The target is a bacterial HTH hxlR-type domain-containing protein: MAGNKFQTQDMMARCVPMTSVQAVLGGKWKILILWYIAFYKVQRFGQLMRRLDGITQSSLTKQLRELEQDGFLHREIYKEIPPKVEYSLTELGQSFTPILNQMMIWSEAHLCPPDYINPFGEDRTLPE

The starting binder is a nanobody, numbered sequentially along its chain: EVQLVESGGGLVQAGGSLRLSCVASGITIEDDLLAWYRQPPGNERDWVATIYDSWIAYADSVKGRFTVSRDNAKNTLYLQMNSLEPEDTATYYCWDEDIEIWGQGTLVTVSS

This is the structural model for those sequences.
């Protein structure tokens, strides 16, 4: 059940699917965060900070907390010594990966220069 | 701006007690994995204690003497240090594992 953003009874009567997508995945960073976590399987906060050029620590914190609350990310806490925290996709997050692949392919075709070479080569698509 | 600020360090006689505080600003730390580390003079930073929700763990060297706790209303992590020994002399750092940020440190000196 969605929290304040998704009241299931009212949403069934008035759902606008693209508005719902914008509400949970909109903004500058969330698509990229999902891409990197999907591509590398598991990420720590510092790894994401280094990959997301220009993101601030407070912004990444906010984005990760929202994605976790909205059900896209799983935060795993390893109760070891010393402990660590890792982020991975939930089942919902994984179900979005075919869409992320299409976004990447579309962007290569339409937003990149004609001589663009993807640095990930043939491995540029996300695993199913 | 996200910051962790430690305080409460100082000079104390062996056998004494101190309480360290780490106040967070710019984020809410209630759901984060929080830790204390310490760096003795001329040495590497060593893990001291961790708190996450109800889970608490301590380094063997401080078990029974140190107690970690937090006050979510004050957005503050605490370390109560009892029965202090000269070997506890170090700069003590607060750490938030979720966002990988250190505090600036507070110096604890235990004299014999």
């Amino acid at each position: 059940m969605a929290g304040n953003k998704f009241q299931t009874q009212d949403m069934m009567a008035r759902c606008v699917p693209m508005t719902s997508v914008q509400a949970v995945l909109g903004g500058k960073w969330k698509i990229l965060i999902l891409w990197y976590i999907a591509f590398y399987k598991v990420q720590r906060f510092g790894q994401l900070m280094r990959r997301l050029d220009g993101i601030t620590q407070s912004s990444l914190t906010k984005q990760l907390r929202e994605l976790e609350q909205d059900g896209f990310l799983h935060r795993e806490i390893y109760k070891e010594i010393p402990p660590k925290v890792e982020y991975s996709l939930t089942e919902l997050g994984q179900s979005f990966t075919p869409i992320l692949n299409q976004m990447m392919i579309w962007s290569e075709a339409h937003l990149c220069p004609p001589d663009y070479i993807n640095p990930f080569g043939e491995d540029r698509t996300l695993p199913e | 701006e996200v910051q962790l600020v430690e305080s409460g360090g100082g000079l104390v006689q062996a056998g004494g007690s101190l309480r360290l505080s780490c106040v967070a600003s710019g984020i809410t730390i209630e759901d984060d994995l929080l830790a204390w580390y310490r760096q003795p003079p001329g040495n590497e930073r060593d893990w001291v204690a961790t708190i996450y929700d109800s889970w608490i763990a301590y380094a063997d060297s401080v078990k029974g003497r140190f107690t970690v706790s937090r006050d979510n209303a004050k957005n503050t992590l605490y370390l109560q240090m009892n029965s202090l020994e000269p070997e506890d002399t170090a700069t003590y750092y607060c750490w938030d594992e979720d966002i990988e940020i250190w505090g600036q440190g507070t110096l604890v000196t235990v004299s014999s």

The site on the target spans helices (Phe45, Gly46, Gln57, Ser58, Thr61, Arg65), strands (including Arg75, Ile77, Lys84 and Val85) and loops (Arg44, and Lys79 through Pro83). It mixes positive charges with hydrophobic surface. All structures and binding outcomes here are predictions, with no measured affinities behind them.

The first round pairs Tyr52Phe in CDR2 with Asp98Leu in CDR3, and the calculation disfavors it. In the starting design, Tyr52 rests on the target's Ile77, while Asp98 forms a salt bridge with Arg75 and lies against Val85. The variant has no reliable pose, so the loss of a hydroxyl cannot be separated from the loss of a charge.

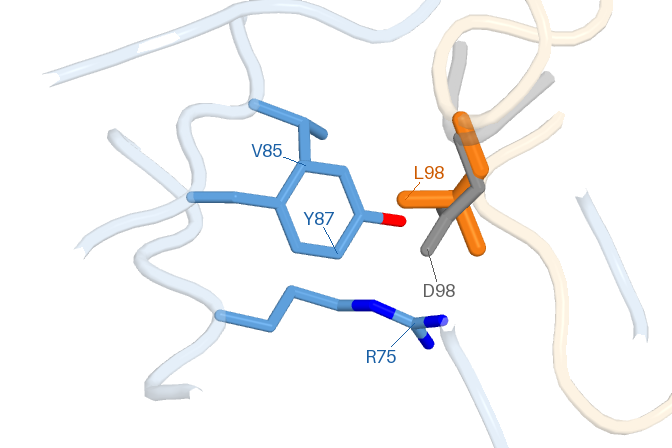
Asp98Leu beside Arg75, Val85 and Tyr87, with the old side chain gray, the new one orange and target residues blue. Here and below, any dashes link polar atoms that lie close in one sampled model; the text goes by what most predictions agree on, which may be fewer bonds.

Thr50Phe, Asp98Met and Glu100His together leave predicted binding about level. In CDR2, Phe50 extends threonine's contact with the target's Pro83 to Ile81 and Pro82. In CDR3, Met98 lies against Arg75 and Ile77, and His100 stays on Phe45, but the salt bridges from both positions vanish. Added packing may offset the lost charge pairs. The starting design stays.

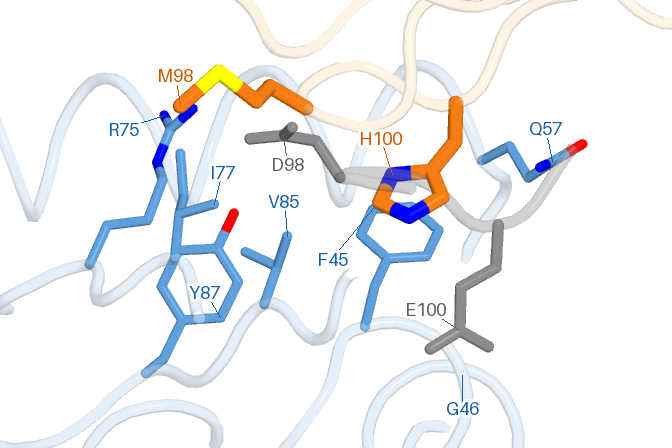
Asp98Met and Glu100His among target residues including Phe45, Gln57, Arg75 and Ile77.

Asp98Val on its own is expected to hurt, and the model cannot place the variant with confidence. Short, branched valine can neither pair with the target's Arg75 nor reach as far as methionine, so it plausibly gives up the salt bridge for nothing.

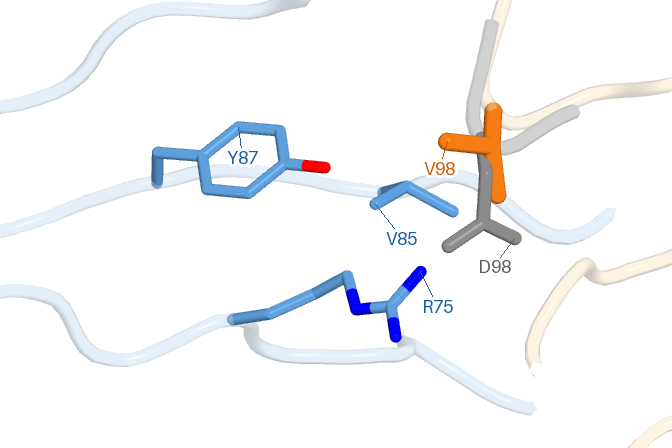
Asp98Val with the target's Arg75, Val85 and Tyr87.

The next round combines Thr28Trp, Tyr52Pro and Trp55Leu, which the calculation disfavors. Thr28 in CDR1 had a backbone hydrogen bond to the target's Arg65, while the CDR2 rings covered Ile77, Lys79 and Pro83. Removing those rings could cost packing, and proline restricts the backbone, but without a dependable pose the cause stays open.

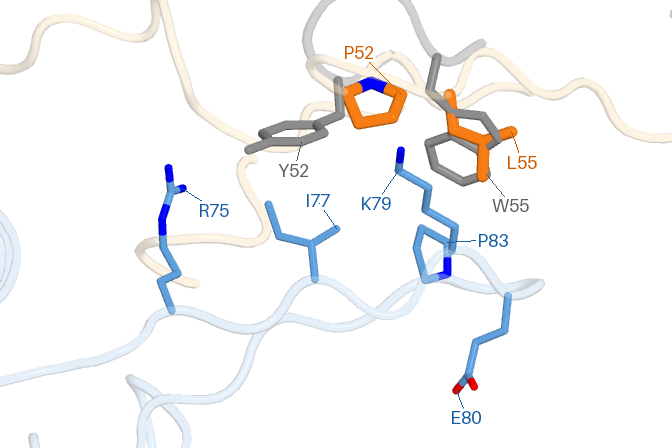
Trp55Leu and Tyr52Pro, laid onto the earlier design's pose, near Ile77, Lys79 and Pro83.

With Asp31Gln and Glu100Ile, the prediction hardly moves. Gln31 in CDR1 keeps the backbone hydrogen bond to the target's Arg75. Ile100 still touches Phe45 but gives up glutamate's salt bridge with Arg44 and hydrogen bond to the Gly46 backbone. New packing by the binder's Leu33 and Trp47 may compensate. Neither change is kept.

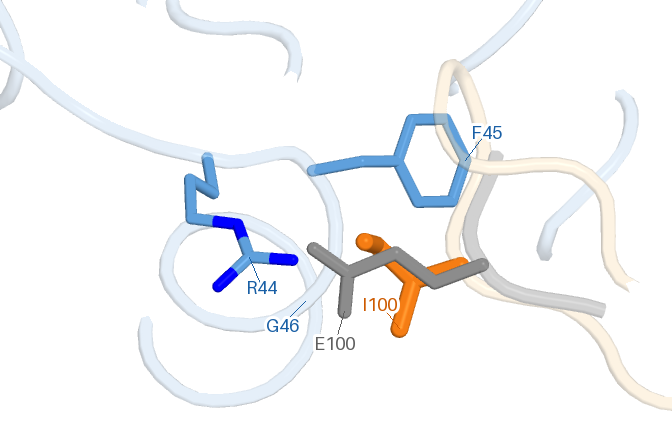
Glu100Ile with the target's Arg44, Phe45 and Gly46.

Thr28Ser is neutral in the calculation and is set aside. The hydrogen bond to the target's Arg65 persists, as suits a contact made through the backbone, and threonine's methyl group appears to add little.

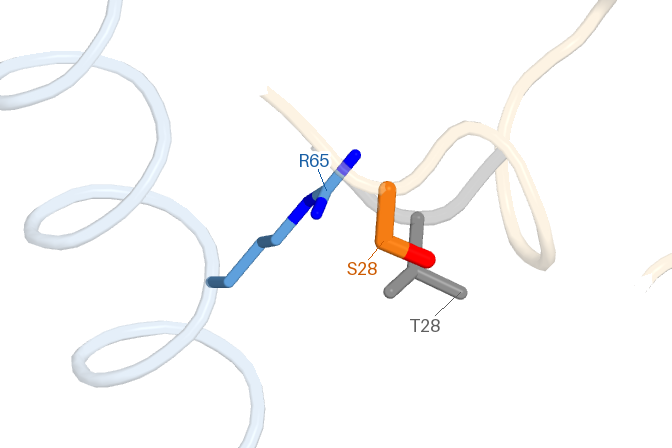
Thr28Ser next to the target's Arg65.

Ile27Val with Glu100Trp is expected neither to help nor to hurt. Position 27 in CDR1 only grazes the target either way. Trp100 spreads over the target's Arg44, Phe45 and Gly46 and makes a backbone hydrogen bond to Gln57, seemingly an even trade for glutamate's polar contacts. The starting design remains the best design so far.

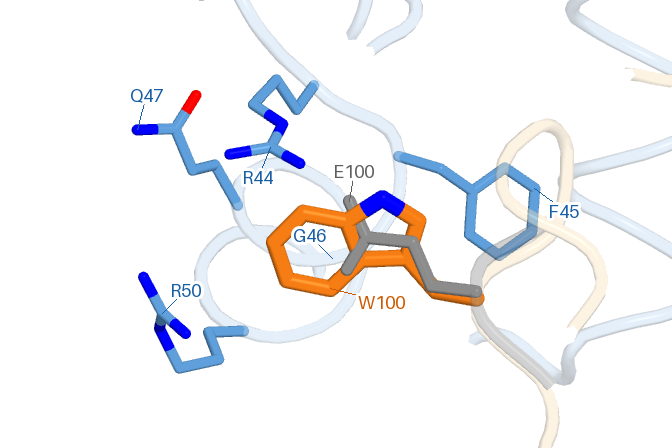
Glu100Trp among target residues including Arg44, Phe45 and Gly46.

The calculation disfavors Glu97Gln, Ile99Val and Glu100Leu, made together in CDR3. Both glutamates had paired with the target's Arg44, and Ile99 had leaned on Phe45 and Thr61. No trustworthy pose emerges. Removing both acids while trimming the isoleucine may be too much at once, though no single change can be blamed.

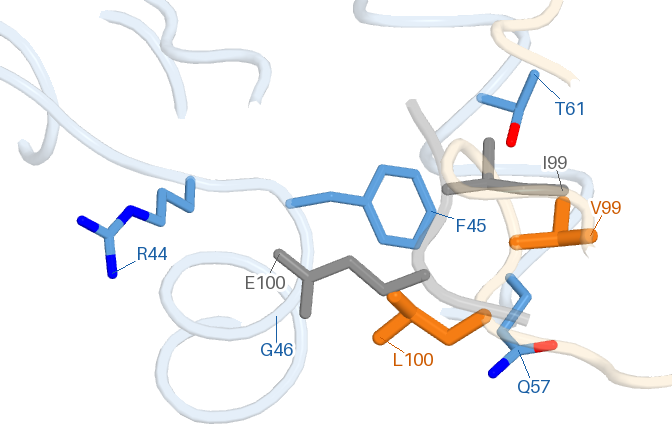
Glu100Leu and Ile99Val near the target's Arg44, Phe45 and Thr61.

Trp55Arg is expected to hurt. Tryptophan lay against the target's Lys79 and Pro83, whereas the variant's placement is uncertain. A likely reason is that arginine replaces a broad aromatic face with a positive charge beside a lysine.

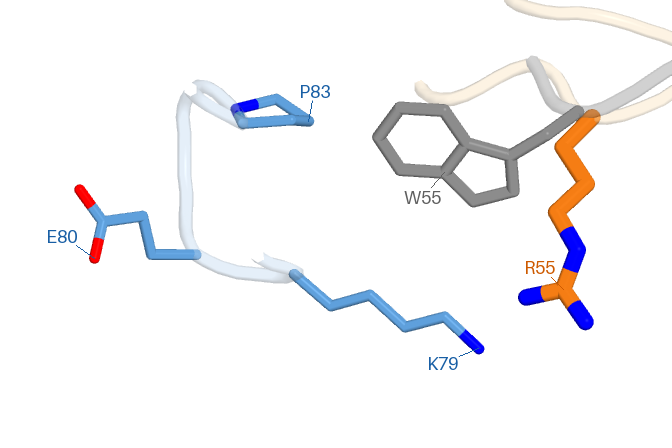
Trp55Arg with the target's Lys79, Glu80 and Pro83.

Glu97Ala is strongly favored by the calculation and becomes the best design so far. Glutamate had a salt bridge with the target's Arg44 and pressed on Lys84 and Val85, while alanine simply touches Pro83. The binder's Leu33 now also reaches Ile77 and Lys84, and Glu100 lies closer along Arg44, although Ile99 leaves Thr61. A small side chain probably lets its neighbors settle and avoids burying a charge. A salt bridge can apparently cost more than it returns.

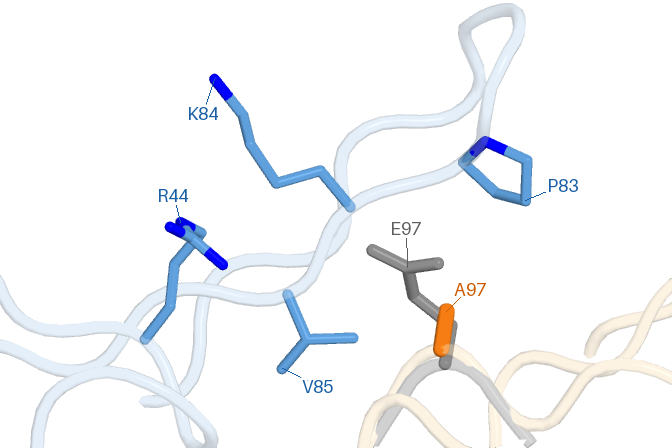
Glu97Ala with the target's Arg44, Pro83, Lys84 and Val85.

Added to that design, Ala35Val, Trp55Tyr and Asp98Thr are expected to hurt badly. Val35 in CDR1 firms up a faint contact with the target's Pro83, and Tyr55 stays on Lys79. Thr98 keeps Val85 but loses the salt bridge with Arg75, and the newly gained packing of Leu33 on Lys84 and Glu100 on Arg44 disappears. The result echoes Asp98Val, though the other changes may share the blame.

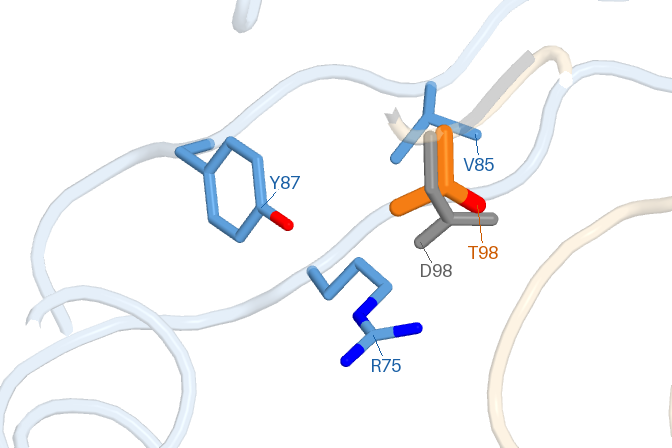
Asp98Thr with the target's Arg75, Val85 and Tyr87.

Ala97Tyr is disfavored by the calculation. Tyrosine touches the target's Pro83 just as alanine does, so the contacts do not explain the drop. The ring may simply be too large for the space.

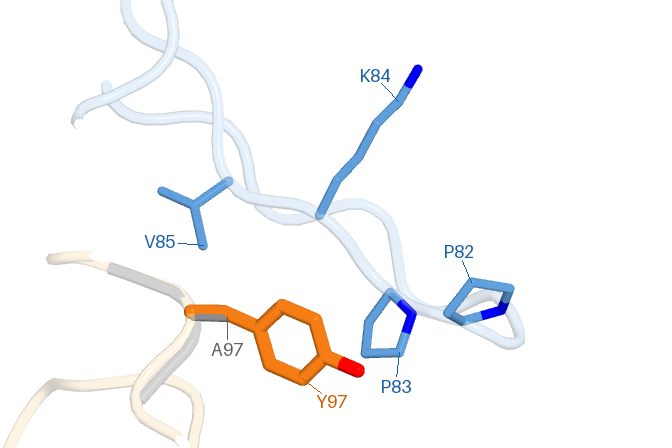
Ala97Tyr beside the target's Pro82 through Val85.

Thr28Asp and Thr50Ile together are expected to help, and both are carried forward. Asp28 keeps the backbone hydrogen bond to the target's Arg65 and brings a negative charge near it, though no salt bridge appears. Ile50 meets Pro83 as threonine did, with a more hydrophobic surface suited to the proline ring. The binder's Glu1 also gains contact with the target's Thr56. Either change could account for the gain.

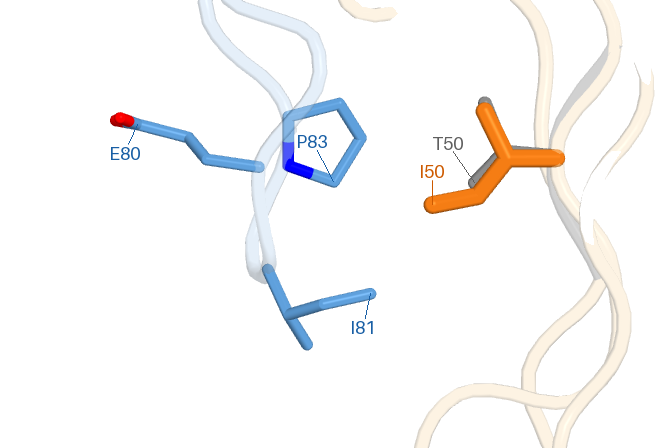
Thr50Ile with the target's Glu80, Ile81 and Pro83.

The calculation disfavors Ala97Leu. Leucine adds the target's Lys84 to the Pro83 contact, but the binder's Glu1 loses its hydrogen bonds to Thr56 and Ser58. Since alanine also outperforms glutamate and tyrosine, bulk here probably disturbs how the binder sits.

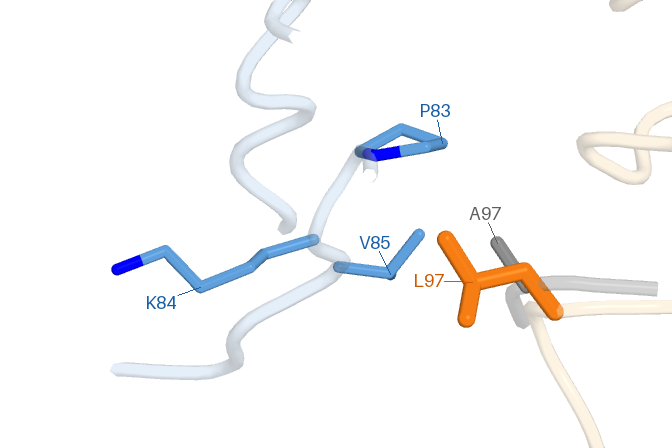
Ala97Leu with the target's Pro83, Lys84 and Val85.

Leu33Lys with Ile99Val is expected to hurt severely, and no credible pose remains. Leu33 in CDR1 had nestled among the target's Ile77, Pro83, Lys84 and Val85, while Ile99 rested on Phe45. Lysine would put a positive charge in a largely hydrophobic patch beside another lysine. Ile99Val also appeared in an earlier disfavored combination, however, so either change may be costly.

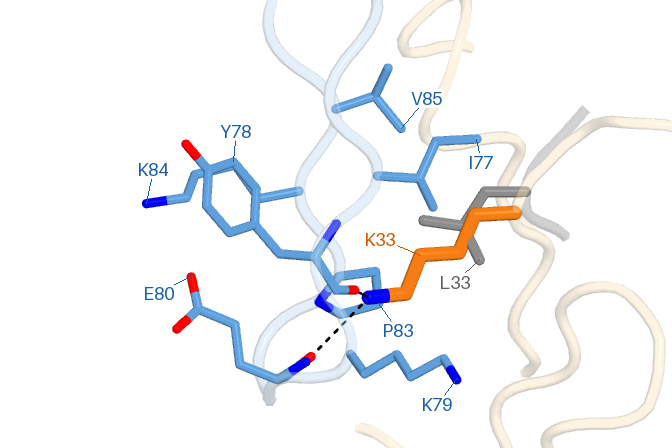
Leu33Lys among target residues including Ile77, Pro83, Lys84 and Val85.

Trp55Phe makes little predicted difference and is not kept. Phenylalanine lies against the target's Lys79 as tryptophan does, suggesting that a smaller aromatic ring is enough here.

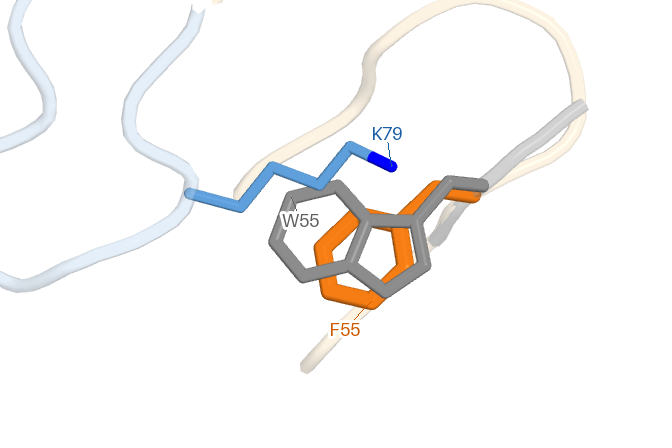
Trp55Phe next to the target's Lys79.

Gly26Ala, Asp53Glu and Ile101Gln together are favored by the calculation, and all are kept. Position 26 in CDR1 still only brushes the target's Ser58, and position 53 in CDR2 has no lasting contact before or after. In CDR3, Gln101 turns a marginal contact with the target's Gln57 into a hydrogen bond, as suits neighboring amides. That bond is a plausible source of the gain, though it is not tested alone. The binder's Glu1 loses its contacts with Thr56 and Ser58, so these appear dispensable.

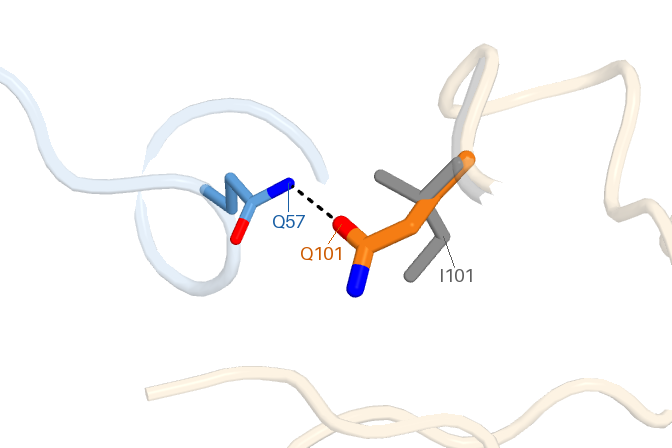
Ile101Gln next to the target's Gln57.

The best design overall carries Gly26Ala, Thr28Asp, Thr50Ile, Asp53Glu, Glu97Ala and Ile101Gln. It has a confidently modelled interface and is predicted to bind far better than the start: EVQLVESGGGLVQAGGSLRLSCVASAIDIEDDLLAWYRQPPGNERDWVAIIYESWIAYADSVKGRFTVSRDNAKNTLYLQMNSLEPEDTATYYCWDADIEQWGQGTLVTVSS

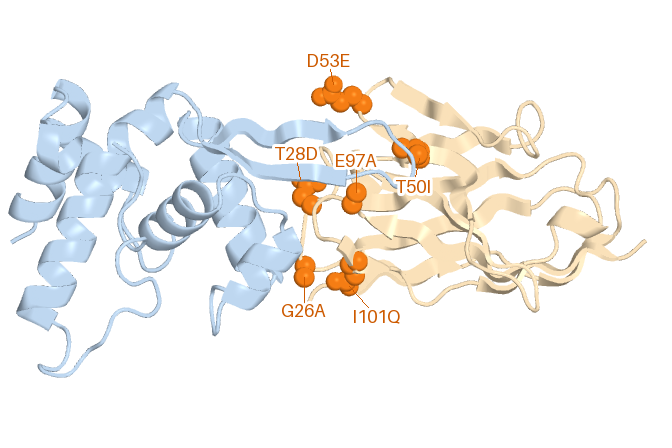
The whole final complex, with the target pale blue, the binder pale orange and side chains that differ from the start as orange spheres.

For this target, the predictions favor hydrophobic cover over the stretch from Ile77 to Val85, supplied by the binder's Leu33, Trp47, Ile50, Tyr52 and an aromatic ring at 55. The clearest preference is for a small side chain at binder position 97, beside the target's Pro83. Ile99 covers the target's Phe45, and a polar Gln101 suits its Gln57.

Around these contacts, the favored design sets acids against the target's arginines: Asp32 with Arg65, Asp98 with Arg75 and Glu100 with Arg44. Position 100 appears fairly tolerant, and positions 28 and 31 bond through the backbone. The predictions argue against bulk at 97, short branched replacements for Asp98 and arginine at 55. Less certainly, they also disfavor lysine at 33 and shortening Ile99.